# Fitting a helical minibinder to ZapA

The starting design is a three-helix minibinder of 64 residues, modelled against the cell division protein ZapA from Duncaniella. All structures and effects on binding described here come from computational prediction, not from laboratory measurement.

Target sequence: MPESDIGANARSQRCGGDKGIPIRVSARNRQVHRPVKHLMSEKKHNISIHIADLPRIQLNVPLSQEPLVRRAEENINGLWKKWKEKDEFSDKSSAEILAMVTFRFAQLYYSNLEAAESLDRVLNDLEQEFDYLLLEDVAP

Starting binder sequence: SNEEAIMLLIALIGMLSVLAQDADPELQKKYDEFMEKVQNGELTIDEGIEEAMKLMMEMIEDQS

Folding the sequences together gives this model.
């Protein structure tokens, strides 16, 4: 079977990223503001986030990840504030509400992780099946 | 996904920081050690989630 030209180019994009994103937090530099003319590749920088009513947390993240971190900050605080303002939660402390938010995101994370891994497995199996069929060049 | 993992880890960090204020000294020390690893980039996101979840469960059990 010398030919293996098929499918090589379909859209068989393999995904392999299983590494977590390293979070590097630098406790320095609350004010060295570096003007960024335009972004170079995967540079990391320090950002500051607020969670609920807590003190700021410094994180060192890749520039490409900053929008995701800011969206996470926004989603966490939005849900926390929304629930904090509900009458049925008026007797709950800020910390209890943050725990409820945290649990909700844990449920989403684990549910979606399980679903994505199952789907990715099925798609990989199908791609291998199609590649095998396309390489079959001899009819019996 | 990566986005969901980041959301969870950041929420866990916030929750741990709250729980540590009322935790006994041994749990506060574990929190400080966890945060140092996170701030030094010593954990992947998935490793951070696992450590944070474990520590949070210890703190909740201690408060009940």
């Amino acid at each position: 079977m010398p030919e293996s030209d098929i499918g090589a180019n379909a859209r068989s994009q393999r995904c392999g990223g299983d590494k977590g994103i390293p979070i590097r937090v630098s406790a320095r530099n609350r004010q060295v503001h570096r003007p960024v003319k335009h972004l170079m590749s995967e540079k990391k920088h320090n950002i500051s986030i607020h969670i609920a009513d807590l003190p700021r947390i410094q994180l060192n993240v890749p520039l490409s990840q900053e929008p995701l971190v800011r969206r996470a900050e926004e989603n966490i605080n939005g849900l926390w504030k929304k629930w904090k303002e509900k009458d049925e939660f008026s007797d709950k402390s800020s910390a209890e509400i943050l725990a409820m938010v945290t649990f909700r995101f844990a449920q989403l994370y684990y549910s979606n992780l399980e679903a994505a891994e199952s789907l990715d497995r099925v798609l990989n199996d199908l791609e291998q099946e199609f590649d095998y069929l396309l390489l079959e060049d001899v009819a019996p | 996904s990566n986005e969901e993992a980041i959301m969870l880890l950041i929420a866990l960090i916030g929750m741990l920081s709250v729980l540590a204020q009322d935790a006994d000294p041994e749990l506060q020390k574990k929190y400080d050690e966890f945060m140092e690893k996170v701030q030094n980039g010593e954990l992947t996101i998935d490793e951070g989630i696992e450590e944070a979840m474990k520590l949070m469960m210890e703190m909740i059990e201690d408060q009940s």

Binder helix 1 makes most of the contacts. Near its start, E3 forms a salt bridge with target R71. Further along, binder I6, M7, L8, I10, A11 and M15 lie on a largely nonpolar surface of target helices and strands. From helix 3, binder I49 reaches target Y109.

Each trial makes one or more swaps in the template, meaning the best design so far, and is compared with it.

## Helix 1 and the target helices

What does N2E do at the tip of helix 1?

Prediction: The swap is expected to boost binding, and it enters the template. Binder N2 only grazes target L68, whereas E2 rests against it and hydrogen bonds to target Q65. Glutamate is one carbon longer than asparagine, which may give it the reach for both contacts.

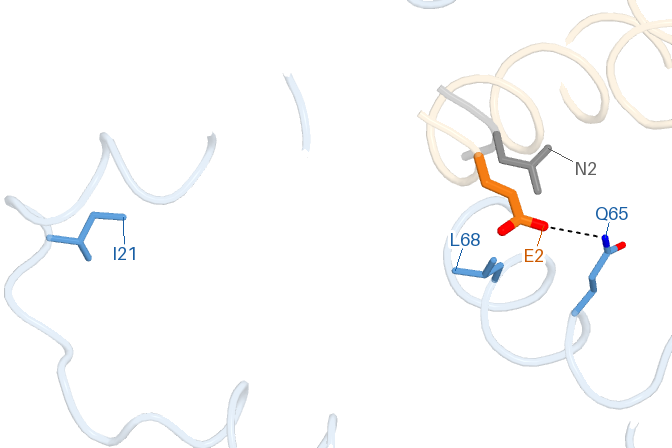
The N2E swap, with the old side chain in gray, the new one in orange, and target I21, Q65 and L68 in blue. Throughout, dashed lines are the polar contacts of just the one model drawn; the description keeps to bonds found in a majority of the models.

Further along the helix, how does L8S fare?

Prediction: Computed binding diminishes sharply, so the template keeps L8. The leucine nestles among target F105, A106 and Y109. With serine, the binder cannot be placed reliably, so its new contacts are unknown. A small polar side chain probably leaves this hydrophobic patch unfilled.

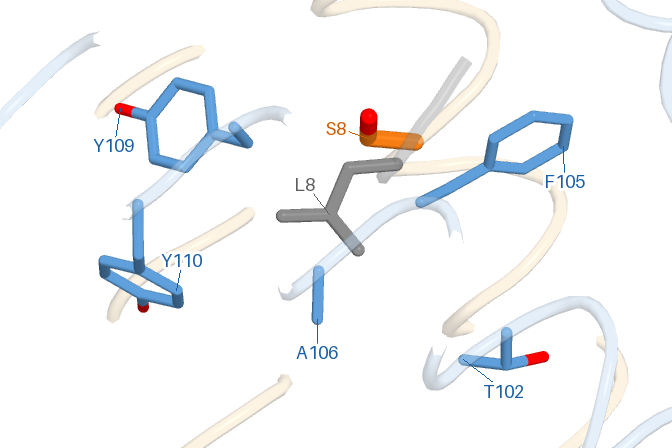
The L8S variant laid onto the template's pose, beside target T102, F105, A106, Y109 and Y110.

What happens next door with M7T, which also introduces a hydroxyl group?

Prediction: This swap is predicted to boost binding and is carried forward. Binder M7 lies against target A72, N75 and F105. T7 keeps the A72 and F105 contacts, adds target I76 and hydrogen bonds to N75, while binder E3 gains its own bond to N75. Threonine seems to suit this mixed site, offering a methyl to the nonpolar residues and a hydroxyl to the amide.

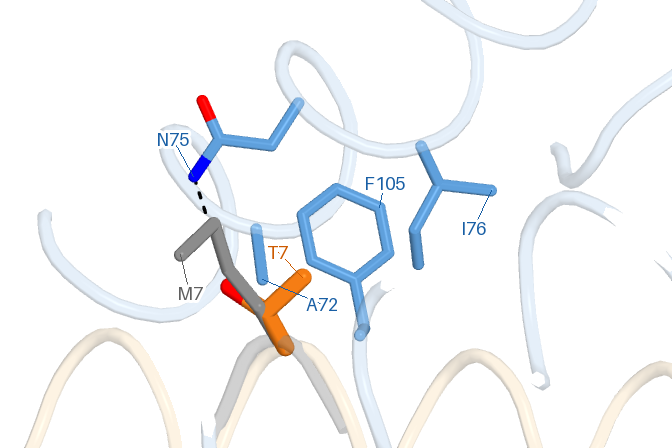
The M7T swap with target A72, N75, I76 and F105.

Back at the tip, what is the effect of E2W?

Prediction: Tryptophan is expected to diminish binding, and E2 stays. The glutamate's contacts with target Q65 and L68 disappear, and W2 finds no lasting partner. Binder E3 also loses its hydrogen bond to target N75. A large ring presumably offers little without a surface to settle on.

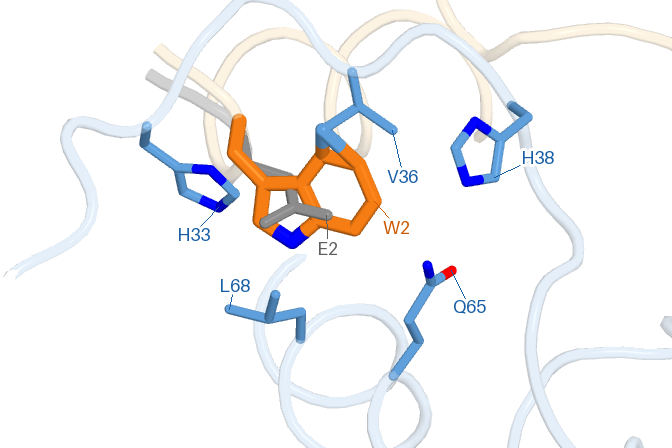
The E2W swap with target H33, V36, H38, Q65 and L68.

How does an aromatic ring fare one turn along, in I6F?

Prediction: Modelled binding diminishes, leaving the template unchanged. Binder I6 touches target L68 and V69. F6 keeps these contacts and extends to target Q65, but the hydrogen bond from binder E2 to Q65 is lost. The rigid ring may crowd its neighbours, so an added contact need not be a net gain.

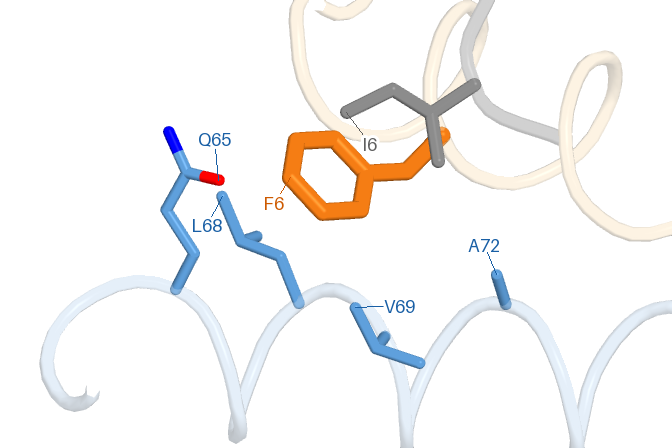
The I6F swap with target Q65, L68, V69 and A72.

## The edge beside the target strands

What follows from I13Q/Q39E, which alters helices 1 and 2 together?

Prediction: The pair is predicted to diminish binding greatly and is set aside. Binder I13 brushes target I57, while Q13 brushes target L59. Binder Q39 hydrogen bonds to the backbone of target Q58, but E39 makes only slight contact with target N60. The bond from binder E2 to target Q65 also goes.

Unlike glutamine, a charged glutamate side chain cannot donate a hydrogen bond, which could matter beside a strand's backbone. Lost hydrophobicity at binder position 13 could matter too, and this trial cannot separate the two.

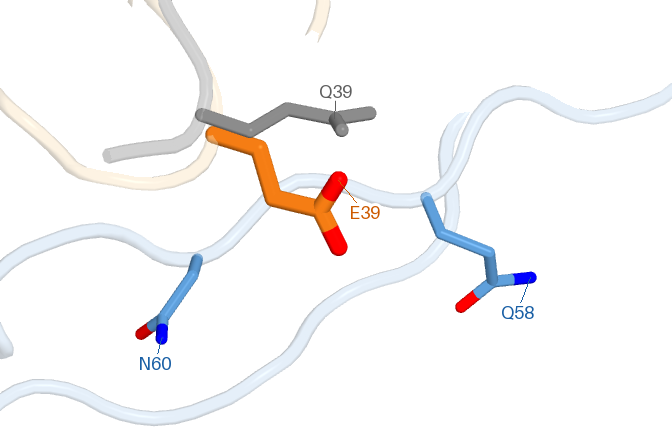
The Q39E swap with target Q58 and N60.

## The middle of helix 1

What does a long, positively charged side chain do in T7K?

Prediction: Binding is expected to diminish, so T7 remains. K7 still lies against target A72, N75 and F105, but it lacks threonine's contact with target I76 and its hydrogen bond to N75. Binder E3 loses its bond to N75 as well. Like methionine, lysine may be too long for a site that suits a compact side chain.

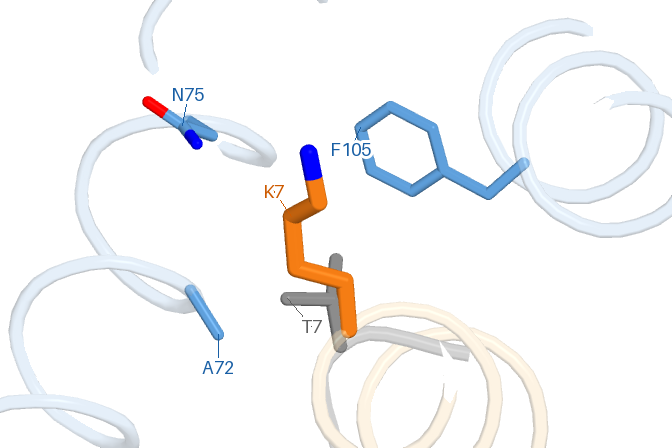
The T7K swap near target A72, N75 and F105, with the old binder laid onto the new pose.

How does the design respond to A11R/I49V, in helices 1 and 3?

Prediction: Computed binding falls steeply, and neither swap is kept. In the template, binder A11 sits against target I76 and T102, and binder I49 against target Y109. The variant has no trustworthy placement from which to read contacts. Forcing a bulky, charged arginine into alanine's space is a plausible cause, although the shorter valine may contribute.

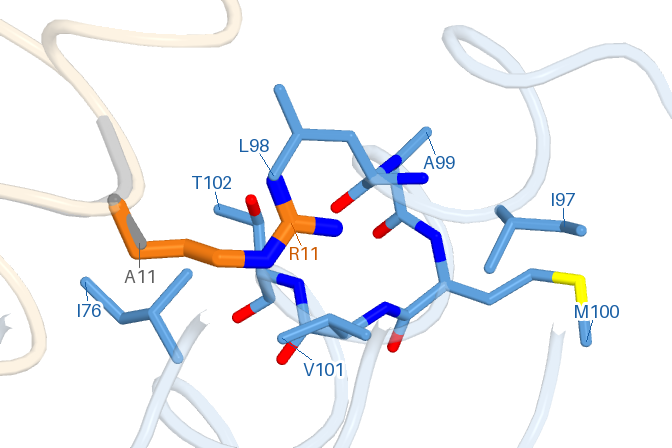
The A11R swap, with the variant laid onto the template's pose near target I76, L98, A99 and T102.

One turn further on, what comes of M15T?

Prediction: Expected binding is about the same, and the template retains M15. Methionine spans target L98, A99 and T102. Threonine gives up that packing and hydrogen bonds to T102; the binder also moves, and the backbone of its A11 bonds to the same target residue. The polar gains may offset the nonpolar losses.

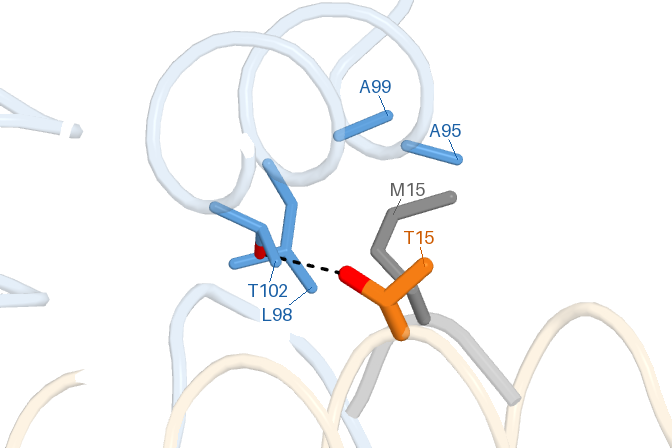
The M15T swap with target A95, L98, A99 and T102.

What about L8Q, whose side chain is closer to leucine in size than serine is?

Prediction: Glutamine is predicted to diminish binding severely, and L8 stays. Q8 still touches target A106 and Y109 and even hydrogen bonds to the A106 backbone, but leucine's contact with target F105 is gone. Together with L8S, this suggests that the patch needs nonpolar bulk, which a hydrogen bond does not replace.

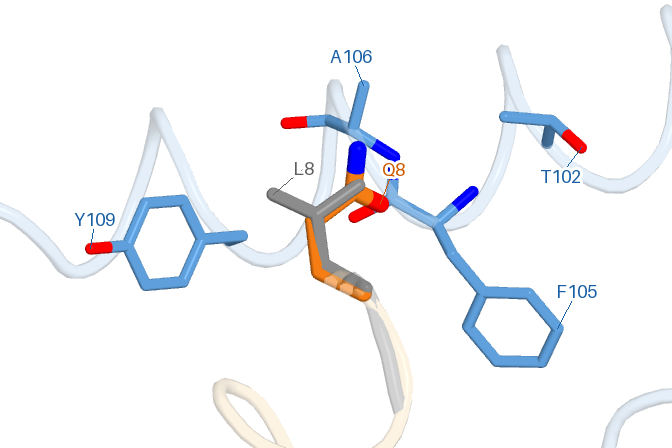
The L8Q swap near target T102, F105, A106 and Y109, with the old binder laid onto the new pose.

## Where target helix and strand meet

What results from I6M/Q39N, in helices 1 and 2?

Prediction: The pair gives a large boost to modelled binding, and both swaps join the template. M6 keeps isoleucine's contacts with target L68 and V69 and adds target A72. In place of glutamine's bond to target Q58, N39 lies against target L59 and N60, hydrogen bonds to the N60 backbone, and uses its own backbone to bond with target K44. The binder settles into a different position, giving up the bond from its E2 to target Q65.

Flexible methionine may fit where rigid phenylalanine is awkward, and the shorter asparagine may let helix 2 approach the strand. Neither swap is tested alone, so the credit belongs to the pair.

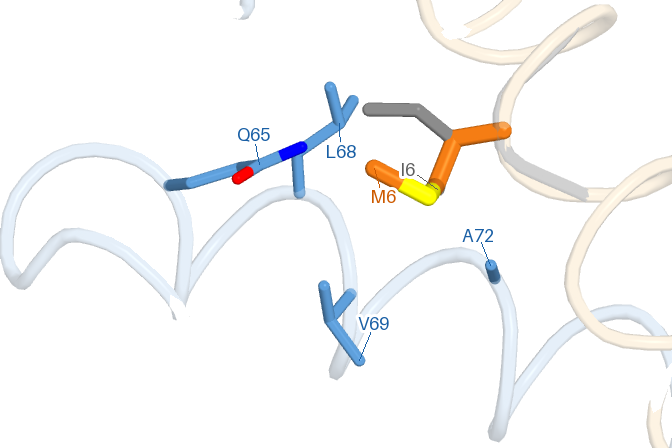
The I6M swap near target Q65, L68, V69 and A72, with the old binder laid onto the new pose.

## The rim and outer surface

At the far end of helix 1, what does D22E change?

Prediction: Computed binding holds roughly steady, and the swap is not adopted. Neither D22 nor E22 keeps a contact with the target, and their charge is the same, so the interface probably feels little difference.

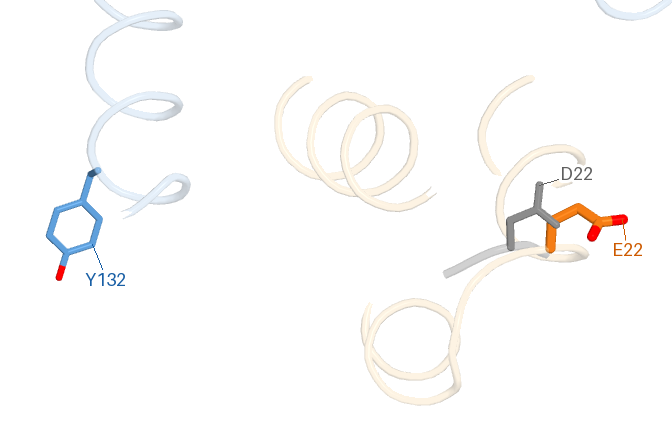
The D22E swap with target Y132.

What happens when E4K/E42A reverses a charge in helix 1 and removes one in a loop?

Prediction: The pair leaves expected binding essentially unchanged, and the template stands. Binder E4 hydrogen bonds to target N112, whereas K4 only skims target L108 and N112. Binder position 42 has no regular partner in either form. The bond to N112 appears dispensable, unless the two swaps offset each other.

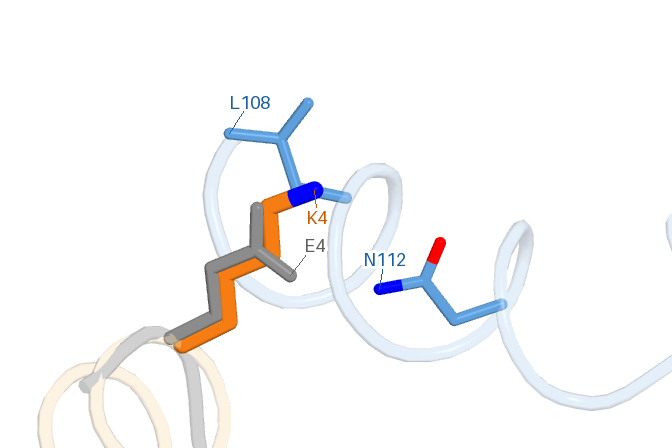
The E4K swap with target L108 and N112.

How does Q21K/Q63M fare, near the ends of helices 1 and 3?

Prediction: There is little difference in modelled binding, and both glutamines stay. Neither position engages the target consistently before or after, which likely explains why the added charge and hydrophobicity have so little effect.

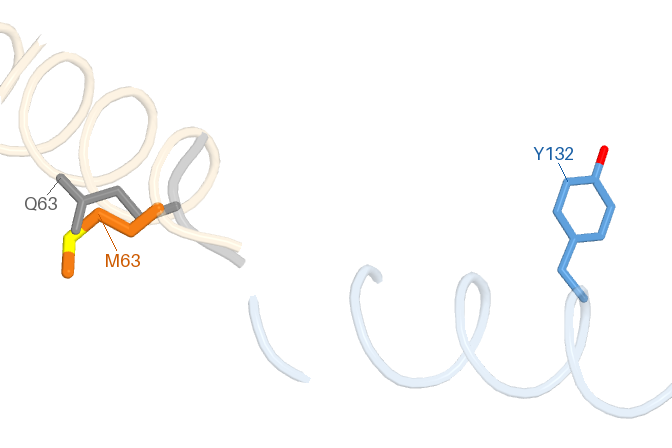
The Q63M swap with target Y132.

## The central face of helix 1

What does L8W/E42I do, with a larger side chain on helix 1 and a nonpolar one in the loop?

Prediction: The combination is expected to diminish binding and is dropped. W8 keeps target A106 and Y109, reaches target T102 and Y110, and hydrogen bonds to Y110. However, leucine's contact with target F105 is lost, and binder L12 no longer rests on T102. Binder position 42 still has no stable partner, so the tryptophan is the likelier cause, perhaps because it is too bulky to sit as leucine does.

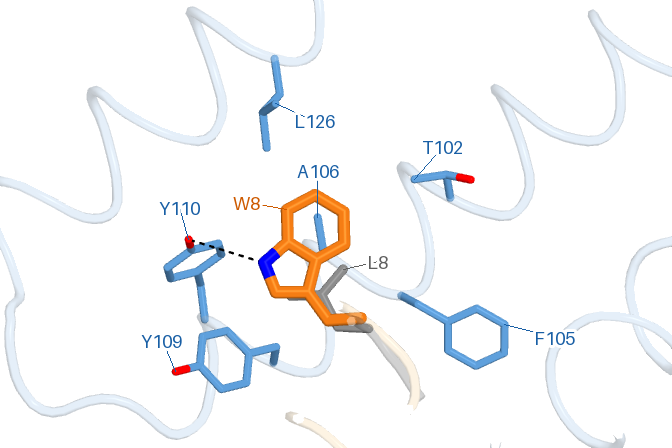
The L8W swap with target T102, F105, A106, Y109, Y110 and L126.

What is the effect of T7E/A11G, on neighbouring turns of the helix?

Prediction: Computed binding diminishes greatly, and the template keeps T7 and A11. E7 preserves the contacts with target A72 and F105 and the hydrogen bond to target N75, but loses target I76. G11 only grazes target I76 and T102, where alanine fits closely. The binder moves, and its E3 loses the bond to N75. Looser packing around I76, a charge near nonpolar residues and glycine's tendency to weaken helices could all contribute.

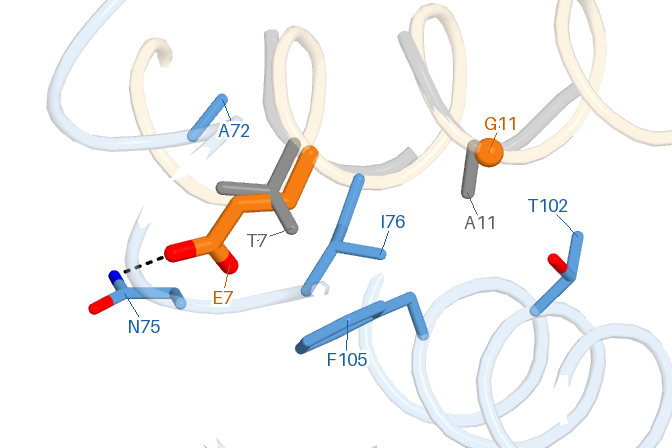
The T7E/A11G swaps with target A72, N75, I76, T102 and F105.

## The whole interface

The best design overall carries N2E/I6M/M7T/Q39N. It is predicted to bind far better than the starting design, and its interface is modelled with confidence.

Final binder sequence: SEEEAMTLLIALIGMLSVLAQDADPELQKKYDEFMEKVNNGELTIDEGIEEAMKLMMEMIEDQS

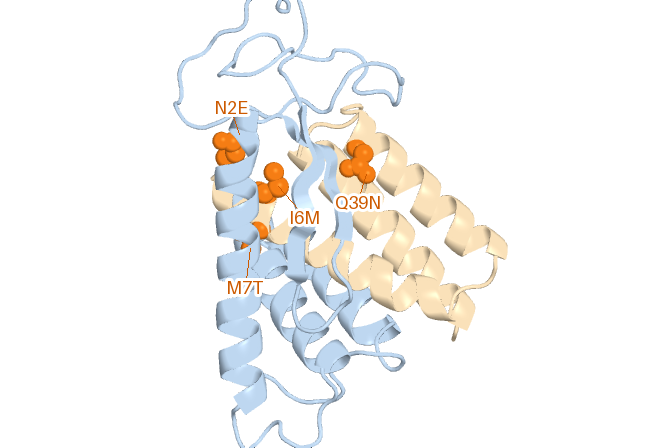
The final complex, with the target in pale blue, the binder in pale orange, and the side chains that differ from the start as orange spheres.

The predictions favor a closely fitted, mostly nonpolar face on binder helix 1. Leucine is preferred at binder position 8, against target F105, A106 and Y109, and threonine at position 7, where it reaches both target N75 and I76. Alanine appears to suit binder position 11, although its replacements are tested only in pairs. Binder position 15 accepts either methionine or threonine.

Around this core, the predictions favor glutamate at binder position 2, beside target L68, and a flexible methionine at position 6 combined with a short amide, asparagine, at position 39. Binder E3 keeps its salt bridge to target R71, and helix 3 lies along target Y109, Y110, L126, E129 and F130, though no trial isolates these contributions.

The predictions argue against polar or oversized side chains at binder position 8, long charged ones at 7, and aromatic rings at 2 or 6. They also disfavor the pairs I13Q/Q39E, A11R/I49V and T7E/A11G, while swaps confined to positions outside the interface make little predicted difference.